A methionine flanked by an aspartate and a tyrosine marked the binding site on 4-hydroxy-tetrahydrodipicolinate synthase. It belonged to a largely helical, hydrophobic patch with charged edges, against which a 69-residue minibinder laid its first two helices.

Target sequence: MLNATQLRGVFPAIPTPVNADDTINEAAAKALIAYLLKQGIDGIVPLGGTGEYGALARAERIRMCELTVAAVGGRVPVIPGVLDPGYHDALQAGREFAEAGADALMVLTPYYTTPTQAGIRDYFLRYADASPLPVMIYEIPYRTRIAIAPQVLHELSRHPNIIGMKACNTDMYHFLRTVAGVDESFAVFSGEDTLLPVHLAAGARGGIVVTASLLPTAWRKVYALAAEGRTRESMELHRRLIPLMDLAFAETNPGPMKSVMDLIGVNAPEVLDPLVAPADALQAALRETLKPLLAEFEGVK

Starting binder sequence: MDKYEEQAQKLAEASEELLRLRRASPDSGSPRNERIDRILEAFIMELLTIEERAGKRFLSDDLREYDRS

Backbone model:
Amino acid sequence: MLNATQLRGVFPAIPTPVNADDTINEAAAKALIAYLLKQGIDGIVPLGGTGEYGALARAERIRMCELTVAAVGGRVPVIPGVLDPGYHDALQAGREFAEAGADALMVLTPYYTTPTQAGIRDYFLRYADASPLPVMIYEIPYRTRIAIAPQVLHELSRHPNIIGMKACNTDMYHFLRTVAGVDESFAVFSGEDTLLPVHLAAGARGGIVVTASLLPTAWRKVYALAAEGRTRESMELHRRLIPLMDLAFAETNPGPMKSVMDLIGVNAPEVLDPLVAPADALQAALRETLKPLLAEFEGVK
Amino acid sequence: MDKYEEQAQKLAEASEELLRLRRASPDSGSPRNERIDRILEAFIMELLTIEERAGKRFLSDDLREYDRS
Repeated sequence: MLNATQLRGVFPAIPTPVNADDTINEAAAKALIAYLLKQGIDGIVPLGGTGEYGALARAERIRMCELTVAAVGGRVPVIPGVLDPGYHDALQAGREFAEAGADALMVLTPYYTTPTQAGIRDYFLRYADASPLPVMIYEIPYRTRIAIAPQVLHELSRHPNIIGMKACNTDMYHFLRTVAGVDESFAVFSGEDTLLPVHLAAGARGGIVVTASLLPTAWRKVYALAAEGRTRESMELHRRLIPLMDLAFAETNPGPMKSVMDLIGVNAPEVLDPLVAPADALQAALRETLKPLLAEFEGVK
Repeated sequence: MDKYEEQAQKLAEASEELLRLRRASPDSGSPRNERIDRILEAFIMELLTIEERAGKRFLSDDLREYDRS
């Protein structure tokens, strides 16, 4: 079971290594997880947007969750995304991930149909009541086209089975109002690589970070400096990572990141439809930027 | 850079609100004001970084004066 000390720090939002036939590349997935564990990450988030949830067949999502849980071996929390837009499929996925041994569920706000605030509130309360695992709310207005009102988050934060959120809203006024009123036990995690130290200063407890899949030690240092109150040092280090973030998000994530994972020993660059491989020039720029950072921070080459 | 400009505008708006709250209680020794000052330091530093990269101003005169003090 999760405890308060486990809901902190840096959780990489990991890609899903796949074969050319869209099945899980088990060897590549194990290599990725082993790399991250060796580098001391605080938790792992598979099967989010970076994990290409919606493009994977349901059986392959279950397989990825099982494989991640087994490879982690209880050393850190495993919190898979649940990105189904409807209650029944989302609850079924949550039950399947619980059977696979997940520690909590990162449940996305329903999308395509844009709910009202009352609809969001009632959805998450109903989901949390029925969920076999603790729930992290996944708020990402860029993808869902709606933010959750801070007052709704405050109410949801008091539900005993809702333990926190991934906050991908870049409106910092909204973020400050959210943090000011959530229950003390509710862990707010940054969901934006570009804002981690800013979110930490504003009261985030940790970060679910895409590019931490490549640079887990560098991002853990950004986190640790911020957590120690060394804000300027944290932000100076974070600034050094901006060129990598610019390139990693220059085309649809996770395509750019997957194209360079061989540099960390993970040989599965394939993306799922409708994504395509990134432009050759972007891949070259990513490699040029990433290699010295890997050498400096991760002990790679 | 357009995504950073939108983030910067929202960050500047949040910073102005924090500055307003800071000025409403001038006691510089209070835990509340110390927390606001730490948040403002991070927000202003991020805005300065974005200004340098974008070549565009986001910090108000008030925020620059606060940062210098």

All structures and effects on binding described here were computed, so they are plausible estimates rather than measurements. Each mutant was compared with the parent sequence, meaning the best design up to that point.

## Mutant 1: D67L

Asp67, in the binder's third helix, only grazed target Arg232. With D67L, the predicted association with the target deteriorated, and the edit was dropped. The mutant could not be placed with confidence, so the reason remained uncertain, although a negative charge near the arginine may have helped.

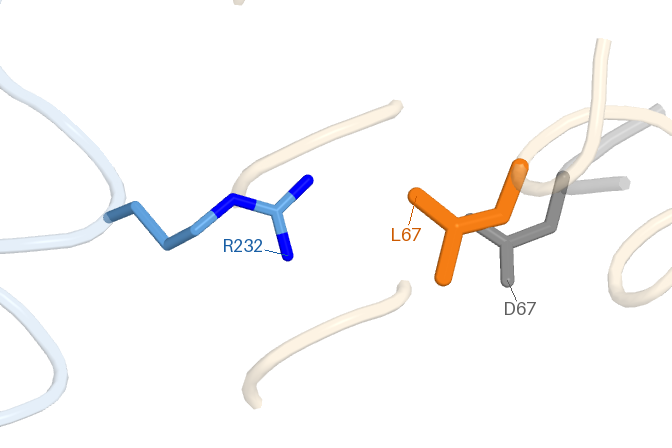
D67L beside target Arg232, with the old side chain in gray, the new one in orange and the target in blue. In every panel, a dashed line is a polar contact in that particular model; a bond that most other predictions lack is treated as absent in the text.

## Mutant 2: E17Y

Glu17, in binder helix 1, rested against target Tyr173. Computed binding strength for the E17Y mutant was higher than for the parent sequence, and the edit was carried forward. Tyr17 kept the same partner, and its ring probably offered that aromatic neighbor a better packing surface than a charged carboxylate had.

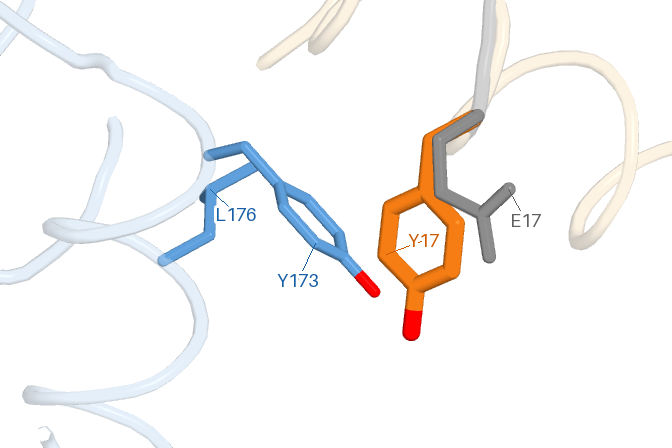
E17Y with target Tyr173 and Leu176.

## Mutant 3: Q7Y

Gln7, earlier in binder helix 1, lay against the target loop residues Thr170 and Leu195. The predicted effect of Q7Y on binding was strongly unfavorable, and glutamine stayed. Tyr7 touched the same residues, so the contacts did not explain the loss. A rigid ring may have fitted these loops less well than a flexible amide.

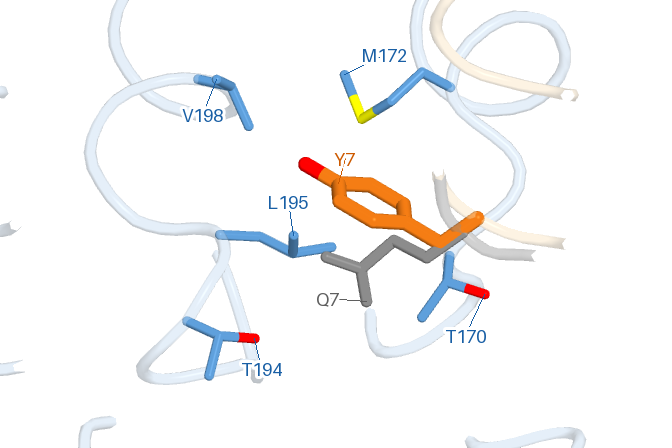
Q7Y among target Thr170, Met172, Thr194, Leu195 and Val198.

## Mutant 4: K10R

Lys10 of binder helix 1 leaned on target Asp171 and formed a salt bridge with it. Under K10R, modelled binding deteriorated sharply versus the parent sequence, which was retained. Arg10 preserved both the packing and the salt bridge, leaving no obvious cause. Its broader guanidinium group was perhaps harder to accommodate beside the loop.

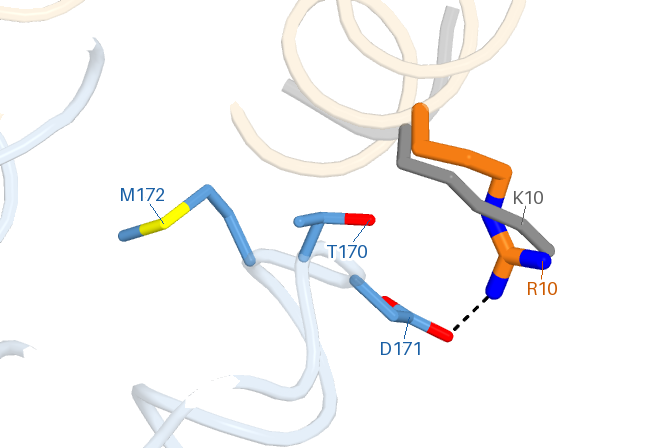
K10R next to target Thr170, Asp171 and Met172.

## Mutant 5: L18Y

Leu18 of binder helix 1 made a hydrophobic contact with target Leu176. With L18Y, the binder was expected to grip the target far worse, and the edit was discarded. No reliable bound arrangement emerged. The longer, hydroxyl-tipped ring plausibly did not fit where two leucines had met.

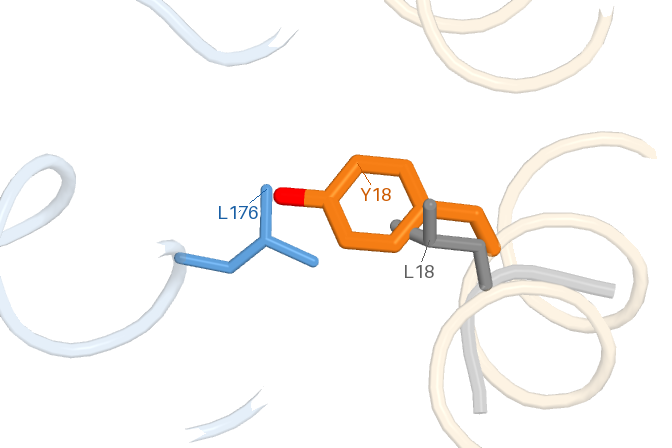
L18Y opposite target Leu176.

## Mutant 6: F43L

Phe43, in binder helix 2, sat in the middle of the hydrophobic patch, touching target Met172, Leu176, Val198 and Ala202. When F43L was introduced, the predicted complex was much weaker, so phenylalanine stayed. The mutant's placement was too uncertain to assign contacts. Leucine, though hydrophobic, probably could not span the patch as the ring had.

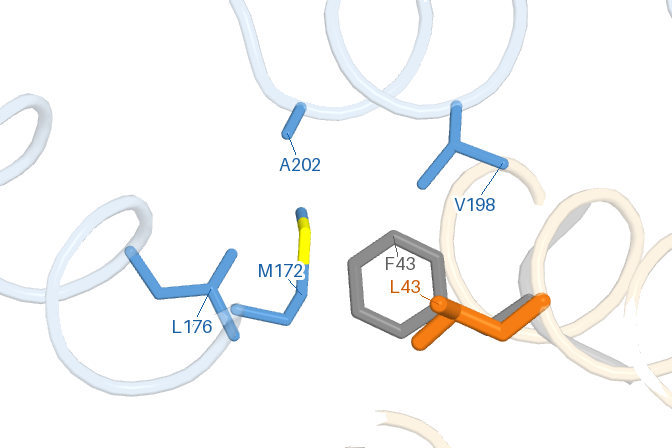
F43L amid target Met172, Leu176, Val198 and Ala202.

## Mutant 7: F43K

The same binder Phe43, with its nonpolar target neighbors, was next changed to lysine. With F43K, the modelled association deteriorated greatly, and the parent sequence stood. Again there was no dependable pose. Both replacements removed the ring, which suggested that its size and shape mattered, and lysine would also have brought a charge into oily surroundings.

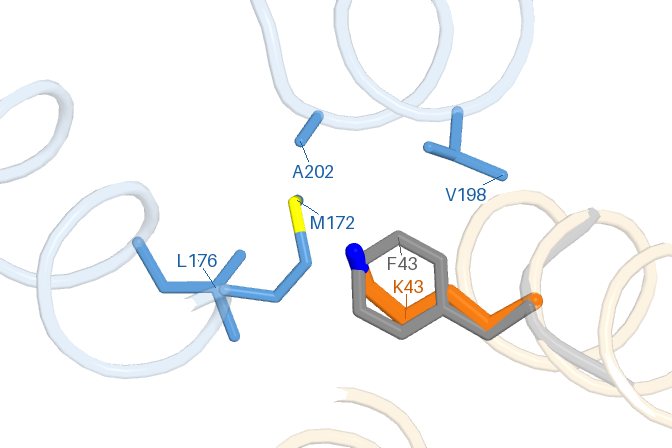
F43K laid onto the earlier design's pose, with target Met172, Leu176, Val198 and Ala202.

## Mutant 8: R53S

Arg53 of binder helix 2 lay against target Ile242 and formed a salt bridge with target Asp246. Predicted binding strength for the R53S mutant was far lower than for the parent sequence, and arginine was kept. Ser53 made no lasting contact, and the salt bridge from binder Glu52 to target Arg239 also vanished. Serine apparently lacked the reach and charge to secure this end of the helix.

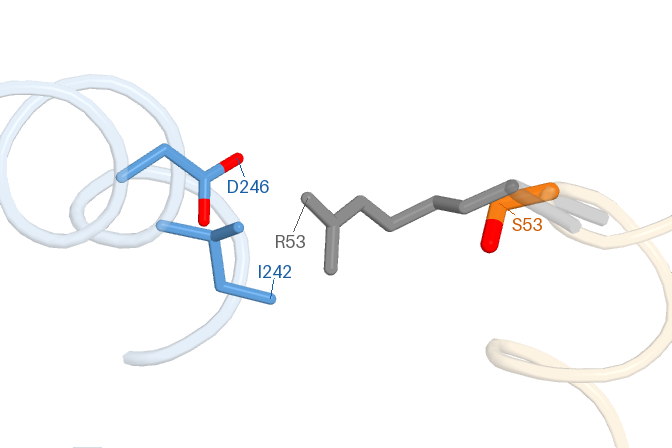
R53S with target Ile242 and Asp246.

## Mutant 9: K3R

Lys3, near the start of binder helix 1, had no consistent contact with the target. The computed effect of K3R on binding was favorable, and the edit joined E17Y in the parent sequence. Arg3 just brushed target Tyr142. Guanidinium groups can interact well with aromatic rings, but so light a touch offered only a tentative explanation.

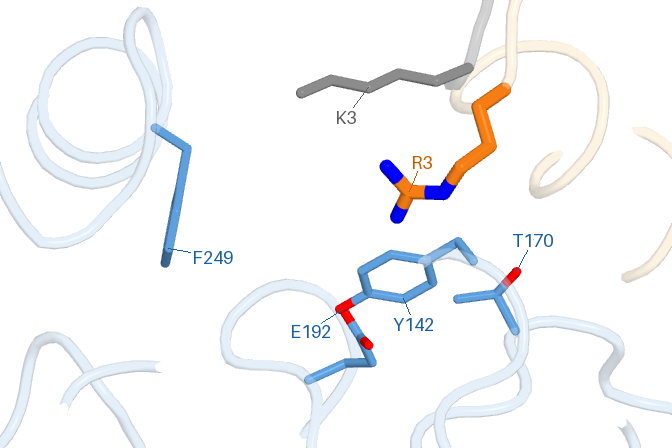
K3R with target Tyr142, Thr170, Glu192 and Phe249.

## Mutant 10: A42V

Ala42 of binder helix 2 tucked its methyl group against target Met235. After A42V, predicted binding fell well below that of the parent sequence, so alanine remained.

Val42 reached target Val198 and Ala201 as well as Met235. Elsewhere, binder Tyr4 gained packing against target Asp246 and binder Gln7 a hydrogen bond to target Thr194, but binder Phe43 lost touch with target Ala202. The branched side chain may have shifted the helix, disturbing the central fit despite the added contacts.

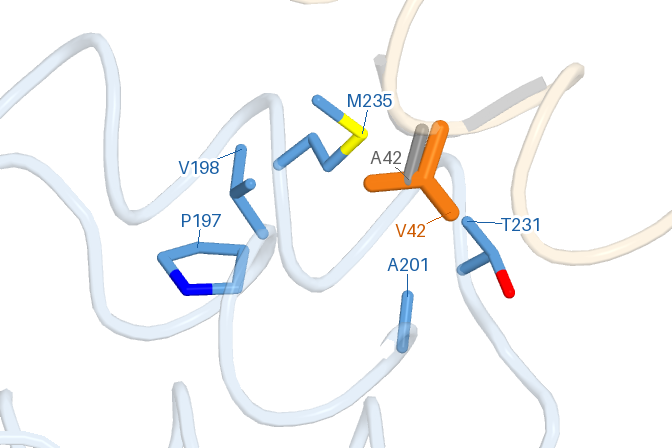
A42V among target Pro197, Val198, Ala201, Thr231 and Met235.

## Mutant 11: E41A

In the parent sequence, Glu41 of binder helix 2 only skimmed target Thr231 and Arg232. With E41A, the binder's modelled grip was much poorer, and the edit was set aside. Ala41 had no stable partner. Such faint contacts hardly explained the loss, but Glu41 had formed a salt bridge with Arg232 in the starting design, so its charge may still have mattered.

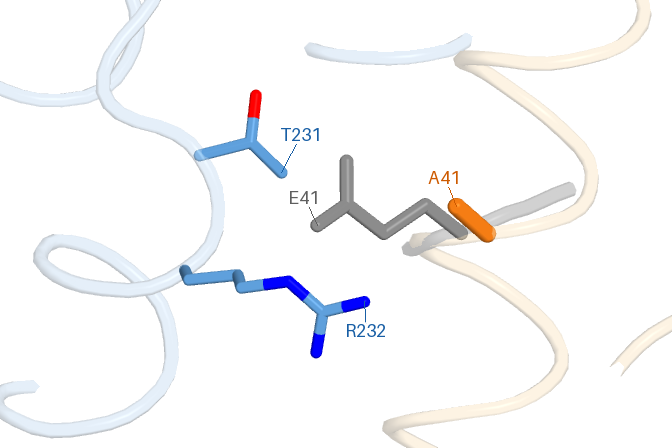
E41A near target Thr231 and Arg232.

## Mutant 12: E52G

Glu52 of binder helix 2 formed a salt bridge with target Arg239. When E52G was introduced, the complex was predicted to be weaker, and glutamate was retained. Gly52 held no persistent contact with the target. The missing charge pair was a likely cause, and glycine may also have loosened the helix.

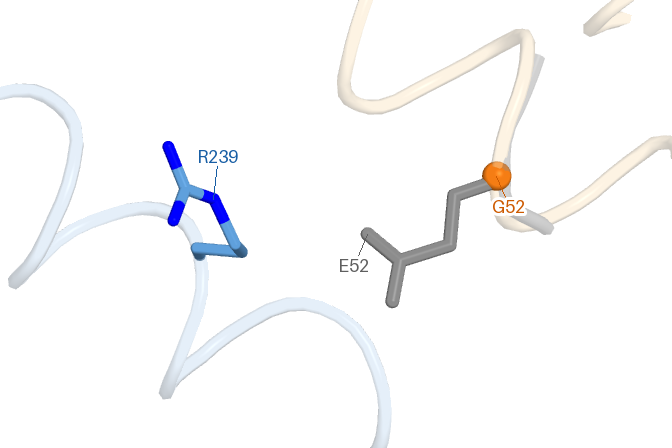
E52G opposite target Arg239.

## Mutant 13: A42L

Binder Ala42, still nestled against target Met235, was this time changed to leucine. With A42L, the computed association worsened markedly, and alanine again stayed. The bound position could not be established with confidence. Taken with the valine result, this suggested that there was little room for more than a methyl group.

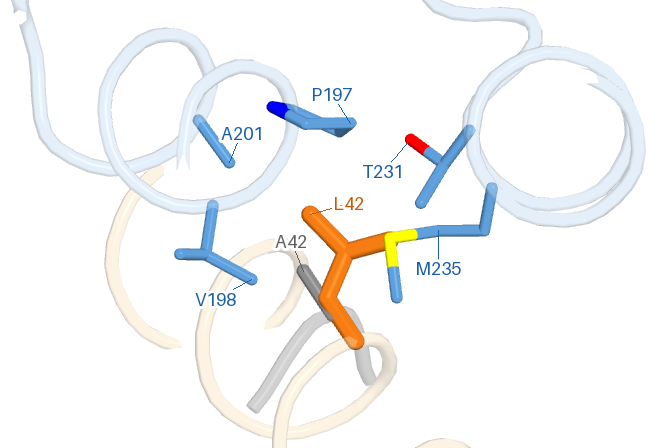
A42L among target Pro197, Val198, Ala201, Thr231 and Met235.

## Mutant 14: E6Y

Glu6 of binder helix 1 had no regular partner on the target. Expected binding strength for the E6Y mutant exceeded that of the parent sequence, and the edit was adopted. Tyr6 lightly touched target Thr170 and Asp171, while binder Lys10 lost its salt bridge to Asp171. These contacts did not readily account for the gain, though removing a negative charge near the aspartate may have eased repulsion.

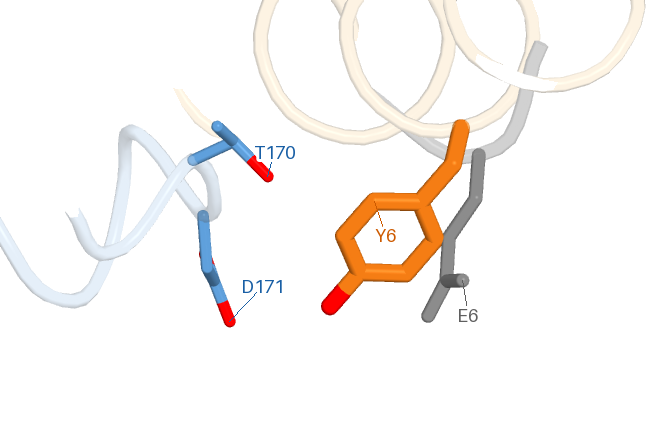
E6Y beside target Thr170 and Asp171.

## Mutant 15: E46S

Glu46 of binder helix 2 pressed against target Val198. The predicted effect of E46S on binding was roughly neutral, and the parent sequence was left unchanged. Ser46 made only glancing contact with target Val198 and Met235. Binder Tyr4 gained a hydrogen bond to target Asp246, while binder Ala42 lost its packing against target Met235, so gains and losses may have cancelled.

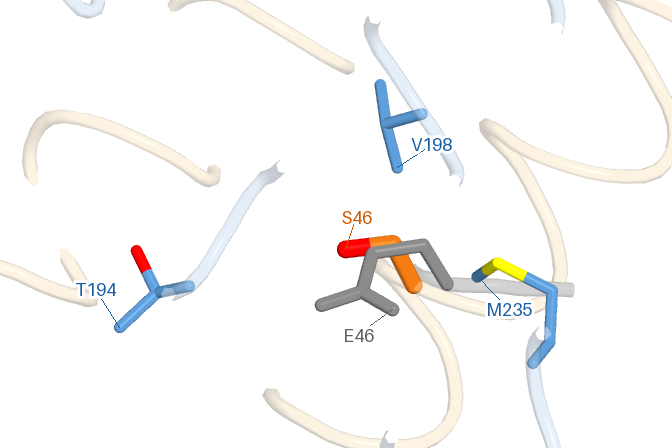
E46S with target Thr194, Val198 and Met235.

## The resulting design

The best design overall carried K3R/E6Y/E17Y. It was predicted to bind far better than the starting binder, and its interface was modelled with confidence.

Final binder sequence: MDRYEYQAQKLAEASEYLLRLRRASPDSGSPRNERIDRILEAFIMELLTIEERAGKRFLSDDLREYDRS

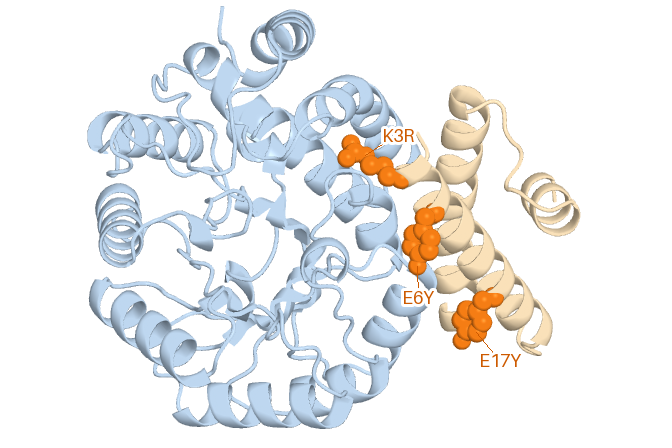
The whole final complex, with the target in pale blue, the binder in pale orange and the side chains changed by K3R/E6Y/E17Y as orange spheres.

## What this target wanted

The predictions favored a closely fitted hydrophobic center. Binder Phe43 spanned target Met172, Leu176, Val198 and Ala202, supported by leucine at binder position 18 and a small alanine at 42. Binder Leu11, Ala14, Ile39 and Met45 added packing but were never varied.

Around that center, the predictions favored particular polar side chains on the binder: Gln7, which ended up hydrogen bonded to target Thr194, Lys10 beside target Asp171, and Arg53 paired with target Asp246. Glutamates were preferred at binder positions 41 and 52, near target Arg232 and Arg239, although neither held a firm contact in the final model. Binder position 46 tolerated serine.

The predicted gains came at the rim, from tyrosine at binder positions 6 and 17 and arginine at 3. The changes to avoid were extra bulk at binder positions 7, 10, 18 and 42, loss of the ring at 43, and removal of the charged side chains at 41, 52, 53 and 67.